Researcher: The target is the relaxosome protein TraM from Vibrionaceae.

Target sequence: MGRPNVIQVPLKDLEQRFYAYMKKEQITSNAEAGRNLFDLALRILENDDGGVTNRQLLEEIYIQTKKSGAVINMVHGQTYDRDKMKQVEVEAAQTRRGIVDGVVERVKEWLAK

Starting binder sequence: SNDYPIPKGGFYLRVIIEPDDDPDYPGTVRATFTLNVRGDPAILTRRFPSERRARRFARRVIRLIQ

Structure prediction before any mutation:
Amino acid sequence: MGRPNVIQVPLKDLEQRFYAYMKKEQITSNAEAGRNLFDLALRILENDDGGVTNRQLLEEIYIQTKKSGAVINMVHGQTYDRDKMKQVEVEAAQTRRGIVDGVVERVKEWLAK
Amino acid sequence: SNDYPIPKGGFYLRVIIEPDDDPDYPGTVRATFTLNVRGDPAILTRRFPSERRARRFARRVIRLIQ
């Protein structure tokens, strides 16, 4: 009863934009232009149906980055000793550089899969 | 639809959702999308494992275009 098999939506507000698109792309066939836009829209929506969107991934990365930073700051405040840090400054800097480089390489490997 | 005065031969999107009648994959539907540009339509057909998925996809297409 409330599930029609045919759905029809007027797009009159988009007509001028559609013709502007055709002119910009130098497409003279309405059907060709329509198929191009369908292909683009379907590619967008099919990616959304099958997995995590780029927006959702970026939001998760942001949250995890902020969480990690907060924990690091808390640990730093709990363990910081200025005099002891001066004694091992060079070694600590080398260790931090190694950790950062390792993380960068692991991320590069993950992104290359 | 009485709430949607759509000019004939105008500019509209039509979606027809119907059973695909494949005995190997029962419940499969096909959704036919027609973008009518003053009588010169672009047509695209996609299959879905269920009516629910087809209708959800159709709603997303409609939202994206509007």

Modeller: All the structures and binding effects discussed here are computed predictions, not measurements.

Researcher: Binder L13 pairs its backbone with target V9 and touches target L11 and F38. Binder R60 rests on target L45 and forms a salt bridge with target D48. Is L13→K/R60→W likely to gain or lose affinity?

Modeller: It is likely to lose a great deal, so the starting sequence remains the working design. The mutant has no reliable bound structure. Burying lysine's charge among hydrophobic side chains is a plausible cause, but the tryptophan could also contribute.

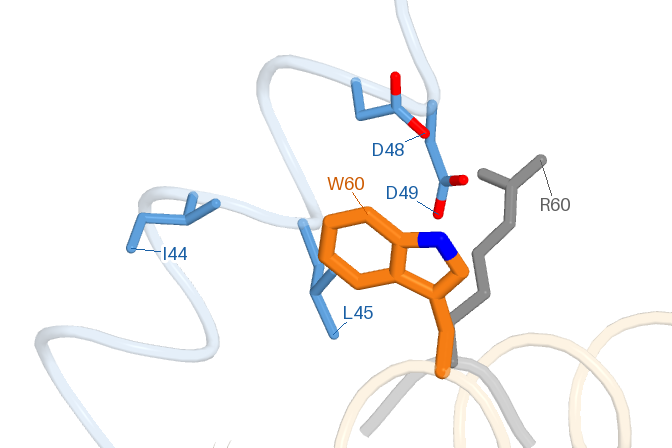
R60→W, overlaid on the earlier pose near target I44, L45, D48 and D49, with the old side chain gray, the new one orange and target residues blue. Here and below, any dashes link polar atoms that lie close in one sampled model; the text follows the consensus of the predictions, so the two can differ.

Researcher: I16, on the binder's first strand, touches target V6, and V61, on its helix, touches target L45. Does I16→V/V61→K gain or lose affinity?

Modeller: It loses predicted affinity heavily and is dropped. Its position on the target is uncertain. I suspect the charge placed against a nonpolar surface more than the small trim at 16, though the two are not separated.

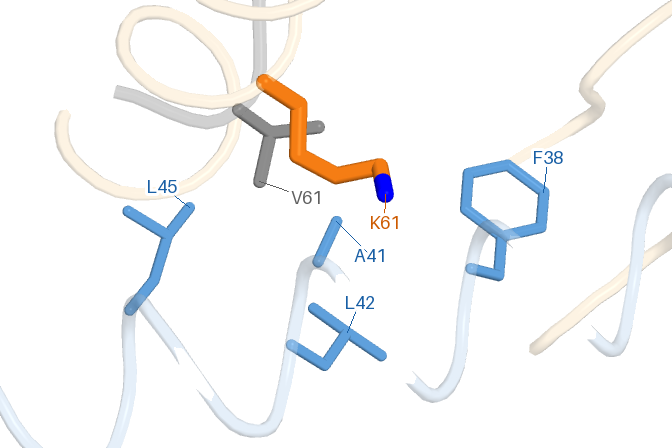
V61→K, overlaid on the earlier pose, with target F38, A41, L42 and L45.

Researcher: Binder V15 pairs its backbone with target I7, and I65 on the binder's helix touches target L11. Does V15→F/I65→F weaken the interaction?

Modeller: No, the predicted interaction is essentially unaffected, and the working design stays. Binder F15 keeps the backbone bond and leans on target I7, while binder F65 reaches target L11, L14, L37 and F38. There seems to be room for both rings, but the added contact brings no net benefit.

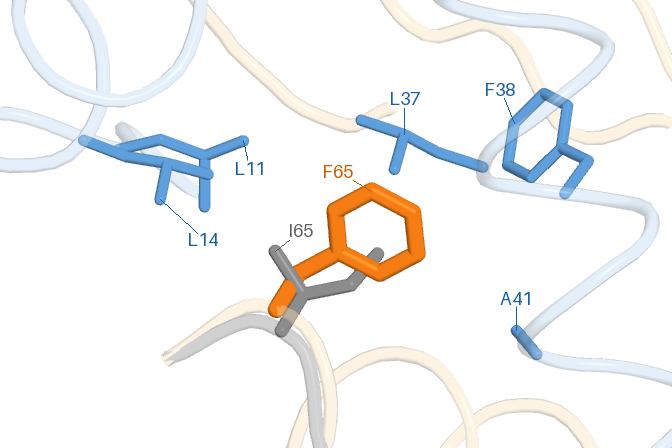
I65→F with target L11, L14, L37, F38 and A41.

Researcher: Y12, on the binder's first strand, lies against target Q8, and R46, on its third, forms a salt bridge with target E46. Does Y12→S/R46→F lose affinity?

Modeller: Yes, predicted affinity falls sharply, and neither edit is kept. No dependable complex emerges. Removing the ring, the salt bridge or both could be responsible.

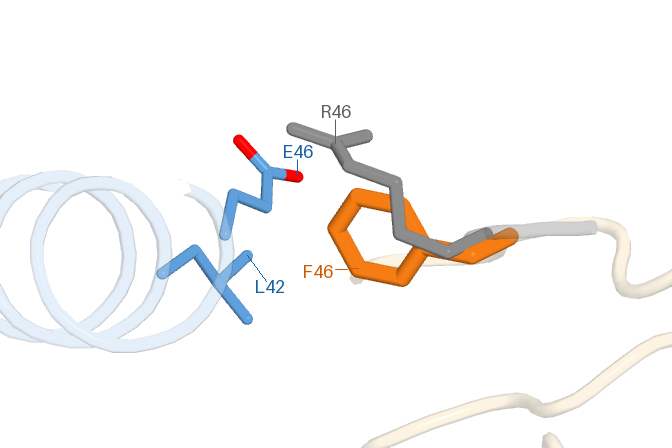
R46→F, overlaid on the earlier pose, with target L42 and E46.

Researcher: Binder F11 makes a backbone hydrogen bond with target L11 and nestles among target L11, L14, E15 and F18. Binder V37 touches target F18, Y19 and N30. Which binds more strongly, F11→P/V37→T or the working design?

Modeller: The working design is predicted to, so it stays. The mutant cannot be placed with confidence. Proline lacks both an aromatic ring and a backbone NH for strand pairing, and threonine adds polarity beside the target's aromatics, so either may hurt.

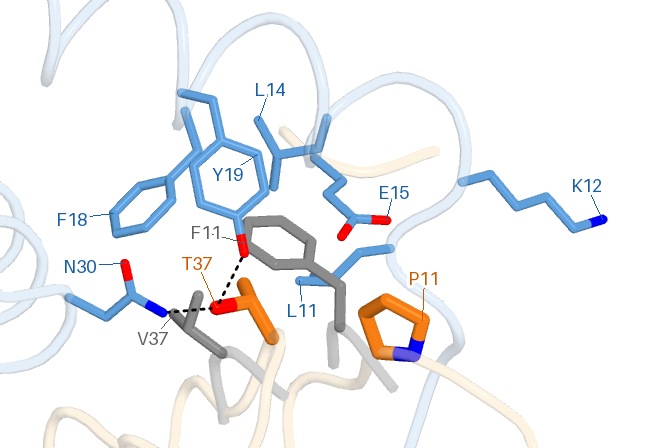
F11→P/V37→T with target L11, L14, E15, F18, Y19 and N30.

Researcher: Does R60→S, removing the binder arginine that meets target L45 and D48, make the association less stable?

Modeller: No, computed stability is about the same, and the edit is not adopted. Serine still touches target L45 but loses the salt bridge, which therefore looks dispensable. That suggests L13→K/R60→W suffers from the lysine or from tryptophan's bulk, rather than from losing arginine.

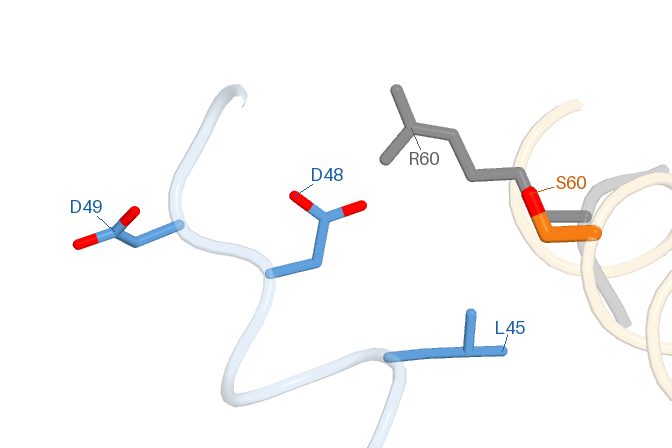
R60→S with target L45, D48 and D49.

Researcher: Y12→V replaces only the binder ring lying on target Q8. Is it likely to gain or lose affinity?

Modeller: It is likely to lose affinity, so tyrosine stays. The bound arrangement is uncertain. Since valine generally suits strands, I infer that the missing feature is the broad aromatic face, which can cover a glutamine side chain.

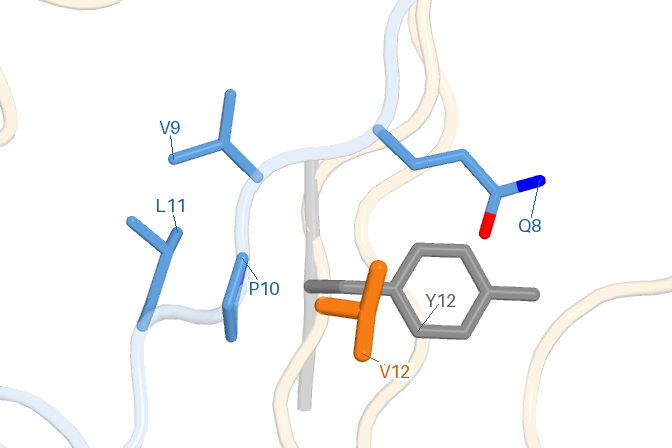
Y12→V with target Q8, V9, P10 and L11.

Researcher: I6, in a binder loop, also touches target Q8. Does I6→Q gain or lose affinity?

Modeller: Neither; predicted affinity is conserved, and the working design keeps isoleucine. The new glutamine hydrogen-bonds to target Q8, apparently an even trade for the lost packing.

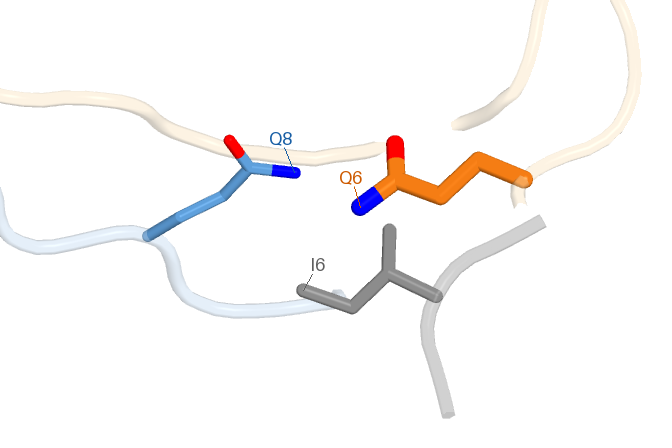
I6→Q beside target Q8, with the old binder overlaid on the new pose.

Researcher: L35, on the binder's second strand, sits against target F38. Does L35→N weaken the interaction?

Modeller: Yes, the modelled interaction is far weaker, with no trustworthy placement, and the edit is discarded. Asparagine is near leucine in size, so polarity is the likely problem: its amide would give up water for a nonpolar neighbour, and might also unsettle the binder's fold.

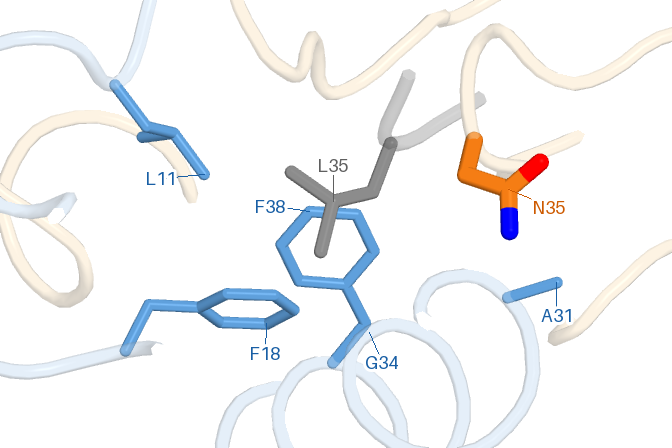
L35→N with target L11, F18, A31, G34 and F38.

Researcher: F57, on the binder's helix, contacts target L42 and L45. Does F57→L lose affinity?

Modeller: No, it gains predicted affinity and becomes the working design. Leucine touches the same target leucines. Elsewhere, binder L35 reaches target F18, and binder Y4 and R60 gain hydrogen bonds to target N5 and the L45 backbone, respectively. Binder A42 loses target F38, and binder R55 loses its bond to target N5. The smaller, more flexible side chain may let the helix settle better.

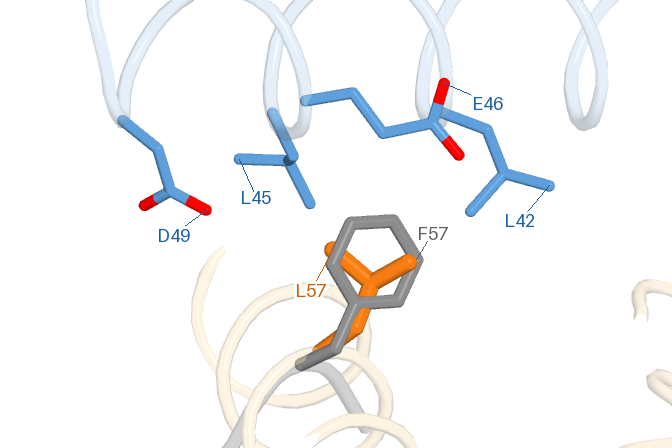
F57→L with target L42, L45, E46 and D49.

Researcher: Binder Y12 lies on target Q8, and I62 on the binder's helix meets target V9. How does Y12→H/I62→V rank against the new working design?

Modeller: The working design is expected to bind more strongly and is retained. Both smaller residues keep their partners, and binder R14 gains packing against target Q8. However, binder Y4 loses its bond to target N5, and binder R55 loses its packing on target R3 and its bond to the target P4 backbone. Either edit might loosen the hold on the target's strand.

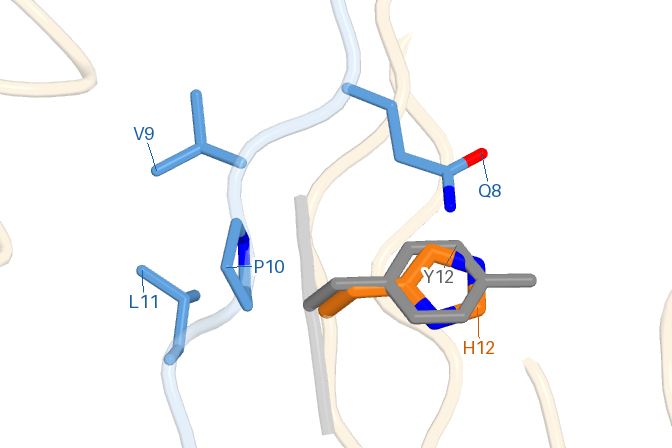
Y12→H with target Q8, V9, P10 and L11.

Researcher: D40, on the binder's third strand, touches and hydrogen-bonds to target N30. Does D40→E/I62→V, again trimming the side chain beside target V9, make the association less stable?

Modeller: Yes, much less stable in the prediction, so it is set aside. No convincing complex results. Glutamate may be too long for the fit at target N30, but the valine appears in both this mutant and the previous one and could share the blame.

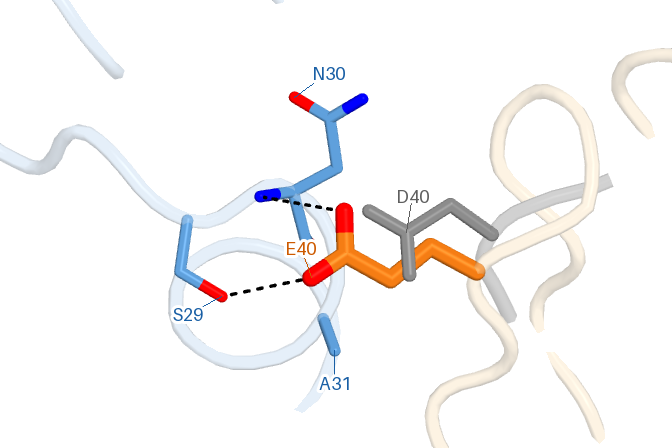
D40→E with target S29, N30 and A31.

Researcher: Binder L13 pairs with target V9 and contacts target L11 and F38. Is L13→F likely to gain or lose affinity?

Modeller: It is likely to lose affinity, so leucine stays. Phenylalanine keeps the same contacts, so they do not explain the loss. Together with the lysine mutant, this hints that the site needs leucine's shape as well as its hydrophobicity.

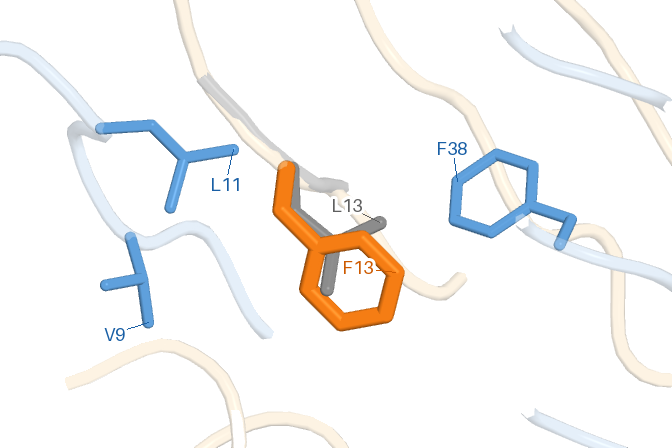
L13→F with target V9, L11 and F38.

Researcher: Binder V61 touches target L45, while the binder's terminal Q66 only grazes target V9. Does V61→Y/Q66→Y gain or lose affinity?

Modeller: It loses computed affinity and is not kept. Binder Y61 spreads over target F38, A41 and L45, and binder Y66 touches target V9 and L11 and bonds to the target P10 backbone. Yet the hydrogen bonds from binder Y4 to target N5 and binder R60 to target L45 disappear. The added bulk may shift the binder out of its better fit.

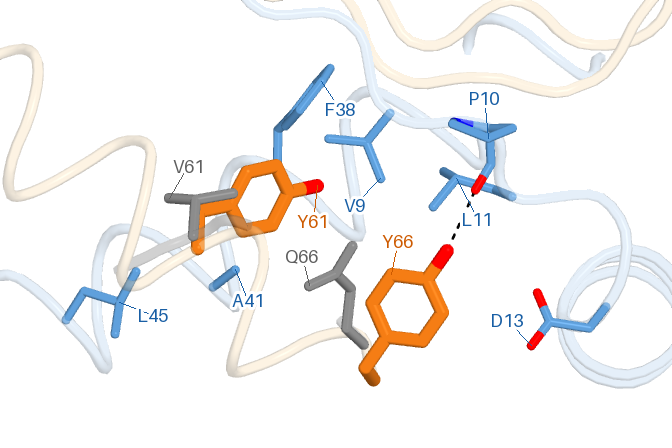
V61→Y/Q66→Y with target V9, P10, L11, F38, A41 and L45.

Researcher: R38, in a binder loop, forms a salt bridge with target E15, and binder D40 bonds to target N30. Does R38→E/D40→F weaken the interaction?

Modeller: Yes, it is predicted to weaken it greatly, and the working design stands. The binding geometry is unresolved. Glutamate would probably repel target E15, and phenylalanine cannot replace aspartate's hydrogen bonding; their shares of the loss are unknown.

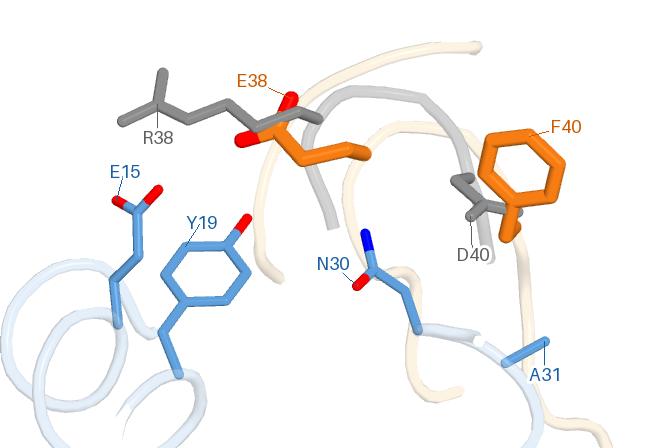
R38→E/D40→F with target E15, Y19, N30 and A31.

Researcher: Binder F11 sits among target L11, L14, E15 and F18. Binder R60 now touches target L45, bonds to its backbone and forms salt bridges with target D48 and D49. Does F11→Y/R60→M lose affinity?

Modeller: No, it gains predicted affinity, and both edits enter the working design. Binder Y11 trades contact with target L14 and F18 for hydrogen bonds to target E15 and Y19. Binder M60 gives up arginine's contacts and lies on target A41 and I44. Among other shifts, binder V37 and D40 add hydrogen bonds with target N30, while binder R46 loses its salt bridge. Methionine may suit this nonpolar helix face, but neither edit can be credited alone.

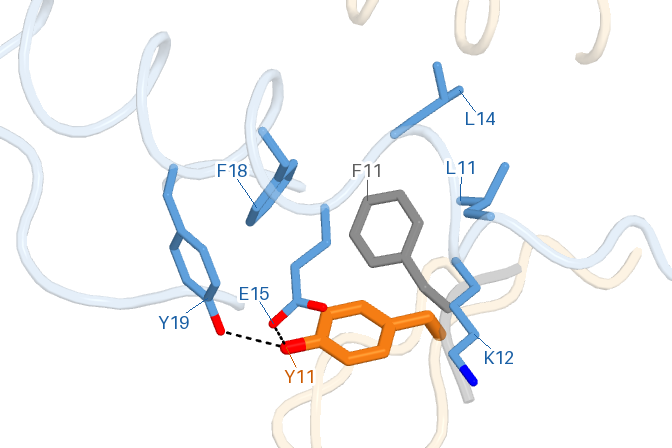
F11→Y with target L11, L14, E15, F18 and Y19.

Researcher: With binder Y11 bonded to target E15 and Y19, and binder Y12 on target Q8, how does Y11→F/Y12→W rank against the working design?

Modeller: The mutant appears stronger in the prediction, and both edits are kept. Binder F11 gives up the hydroxyl's bonds and recovers target L14 and F18. Binder W12 stays on target Q8, and binder I62 gains target L11. A broader ring helping at 12 would fit the losses in mutants carrying serine, valine or histidine there, although restoring phenylalanine may also contribute.

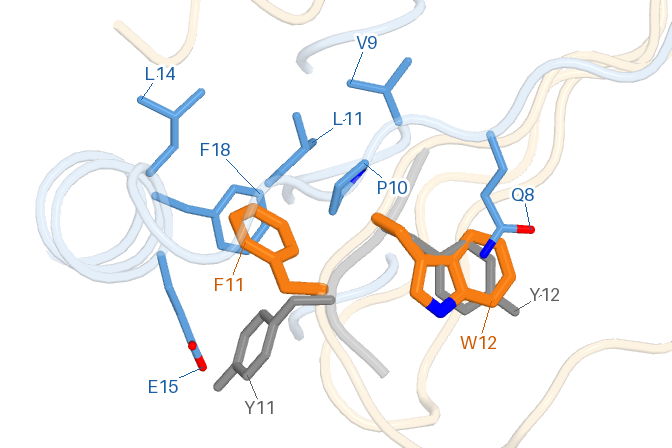
Y11→F/Y12→W with target Q8, L11, L14, E15 and F18.

Researcher: Which design is best overall?

Modeller: This one, which carries Y12→W/F57→L/R60→M relative to the start and is predicted to bind far better, with a confidently modelled interface.

Final sequence: SNDYPIPKGGFWLRVIIEPDDDPDYPGTVRATFTLNVRGDPAILTRRFPSERRARRLARMVIRLIQ

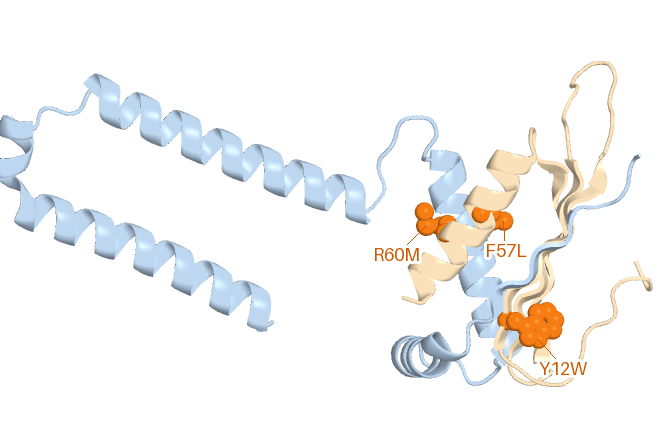
The whole final complex, with the target pale blue, the binder pale orange and the side chains from Y12→W/F57→L/R60→M as orange spheres.

Researcher: What does this target want from a binder?

Modeller: The predictions favor a strand that pairs with the target's own, joining the backbones of binder 11, 13, 15 and 17 to target L11, V9, I7 and N5. Along that binder strand, they favor an aromatic at 11, a large aromatic at 12 over target Q8, and leucine at 13.

Against the target's helices, they favor hydrophobic side chains of moderate size: binder L35 and V61 at target F38, and binder L57 and M60 across target A41, L42, I44 and L45. Binder R38 and D40 look worth keeping as polar partners for target E15 and N30, though that evidence comes from paired edits. The salt bridges from binder 60 appear expendable, and binder 6, 15 and 65 tolerate the edits tried.

The predictions argue against a polar residue at binder 35, a small one at 12 and phenylalanine at 13. Less directly, they discourage lysine at 13 or 61, proline at 11, and tyrosines together at 61 and 66. On this surface, fit seems to matter more than extra contact.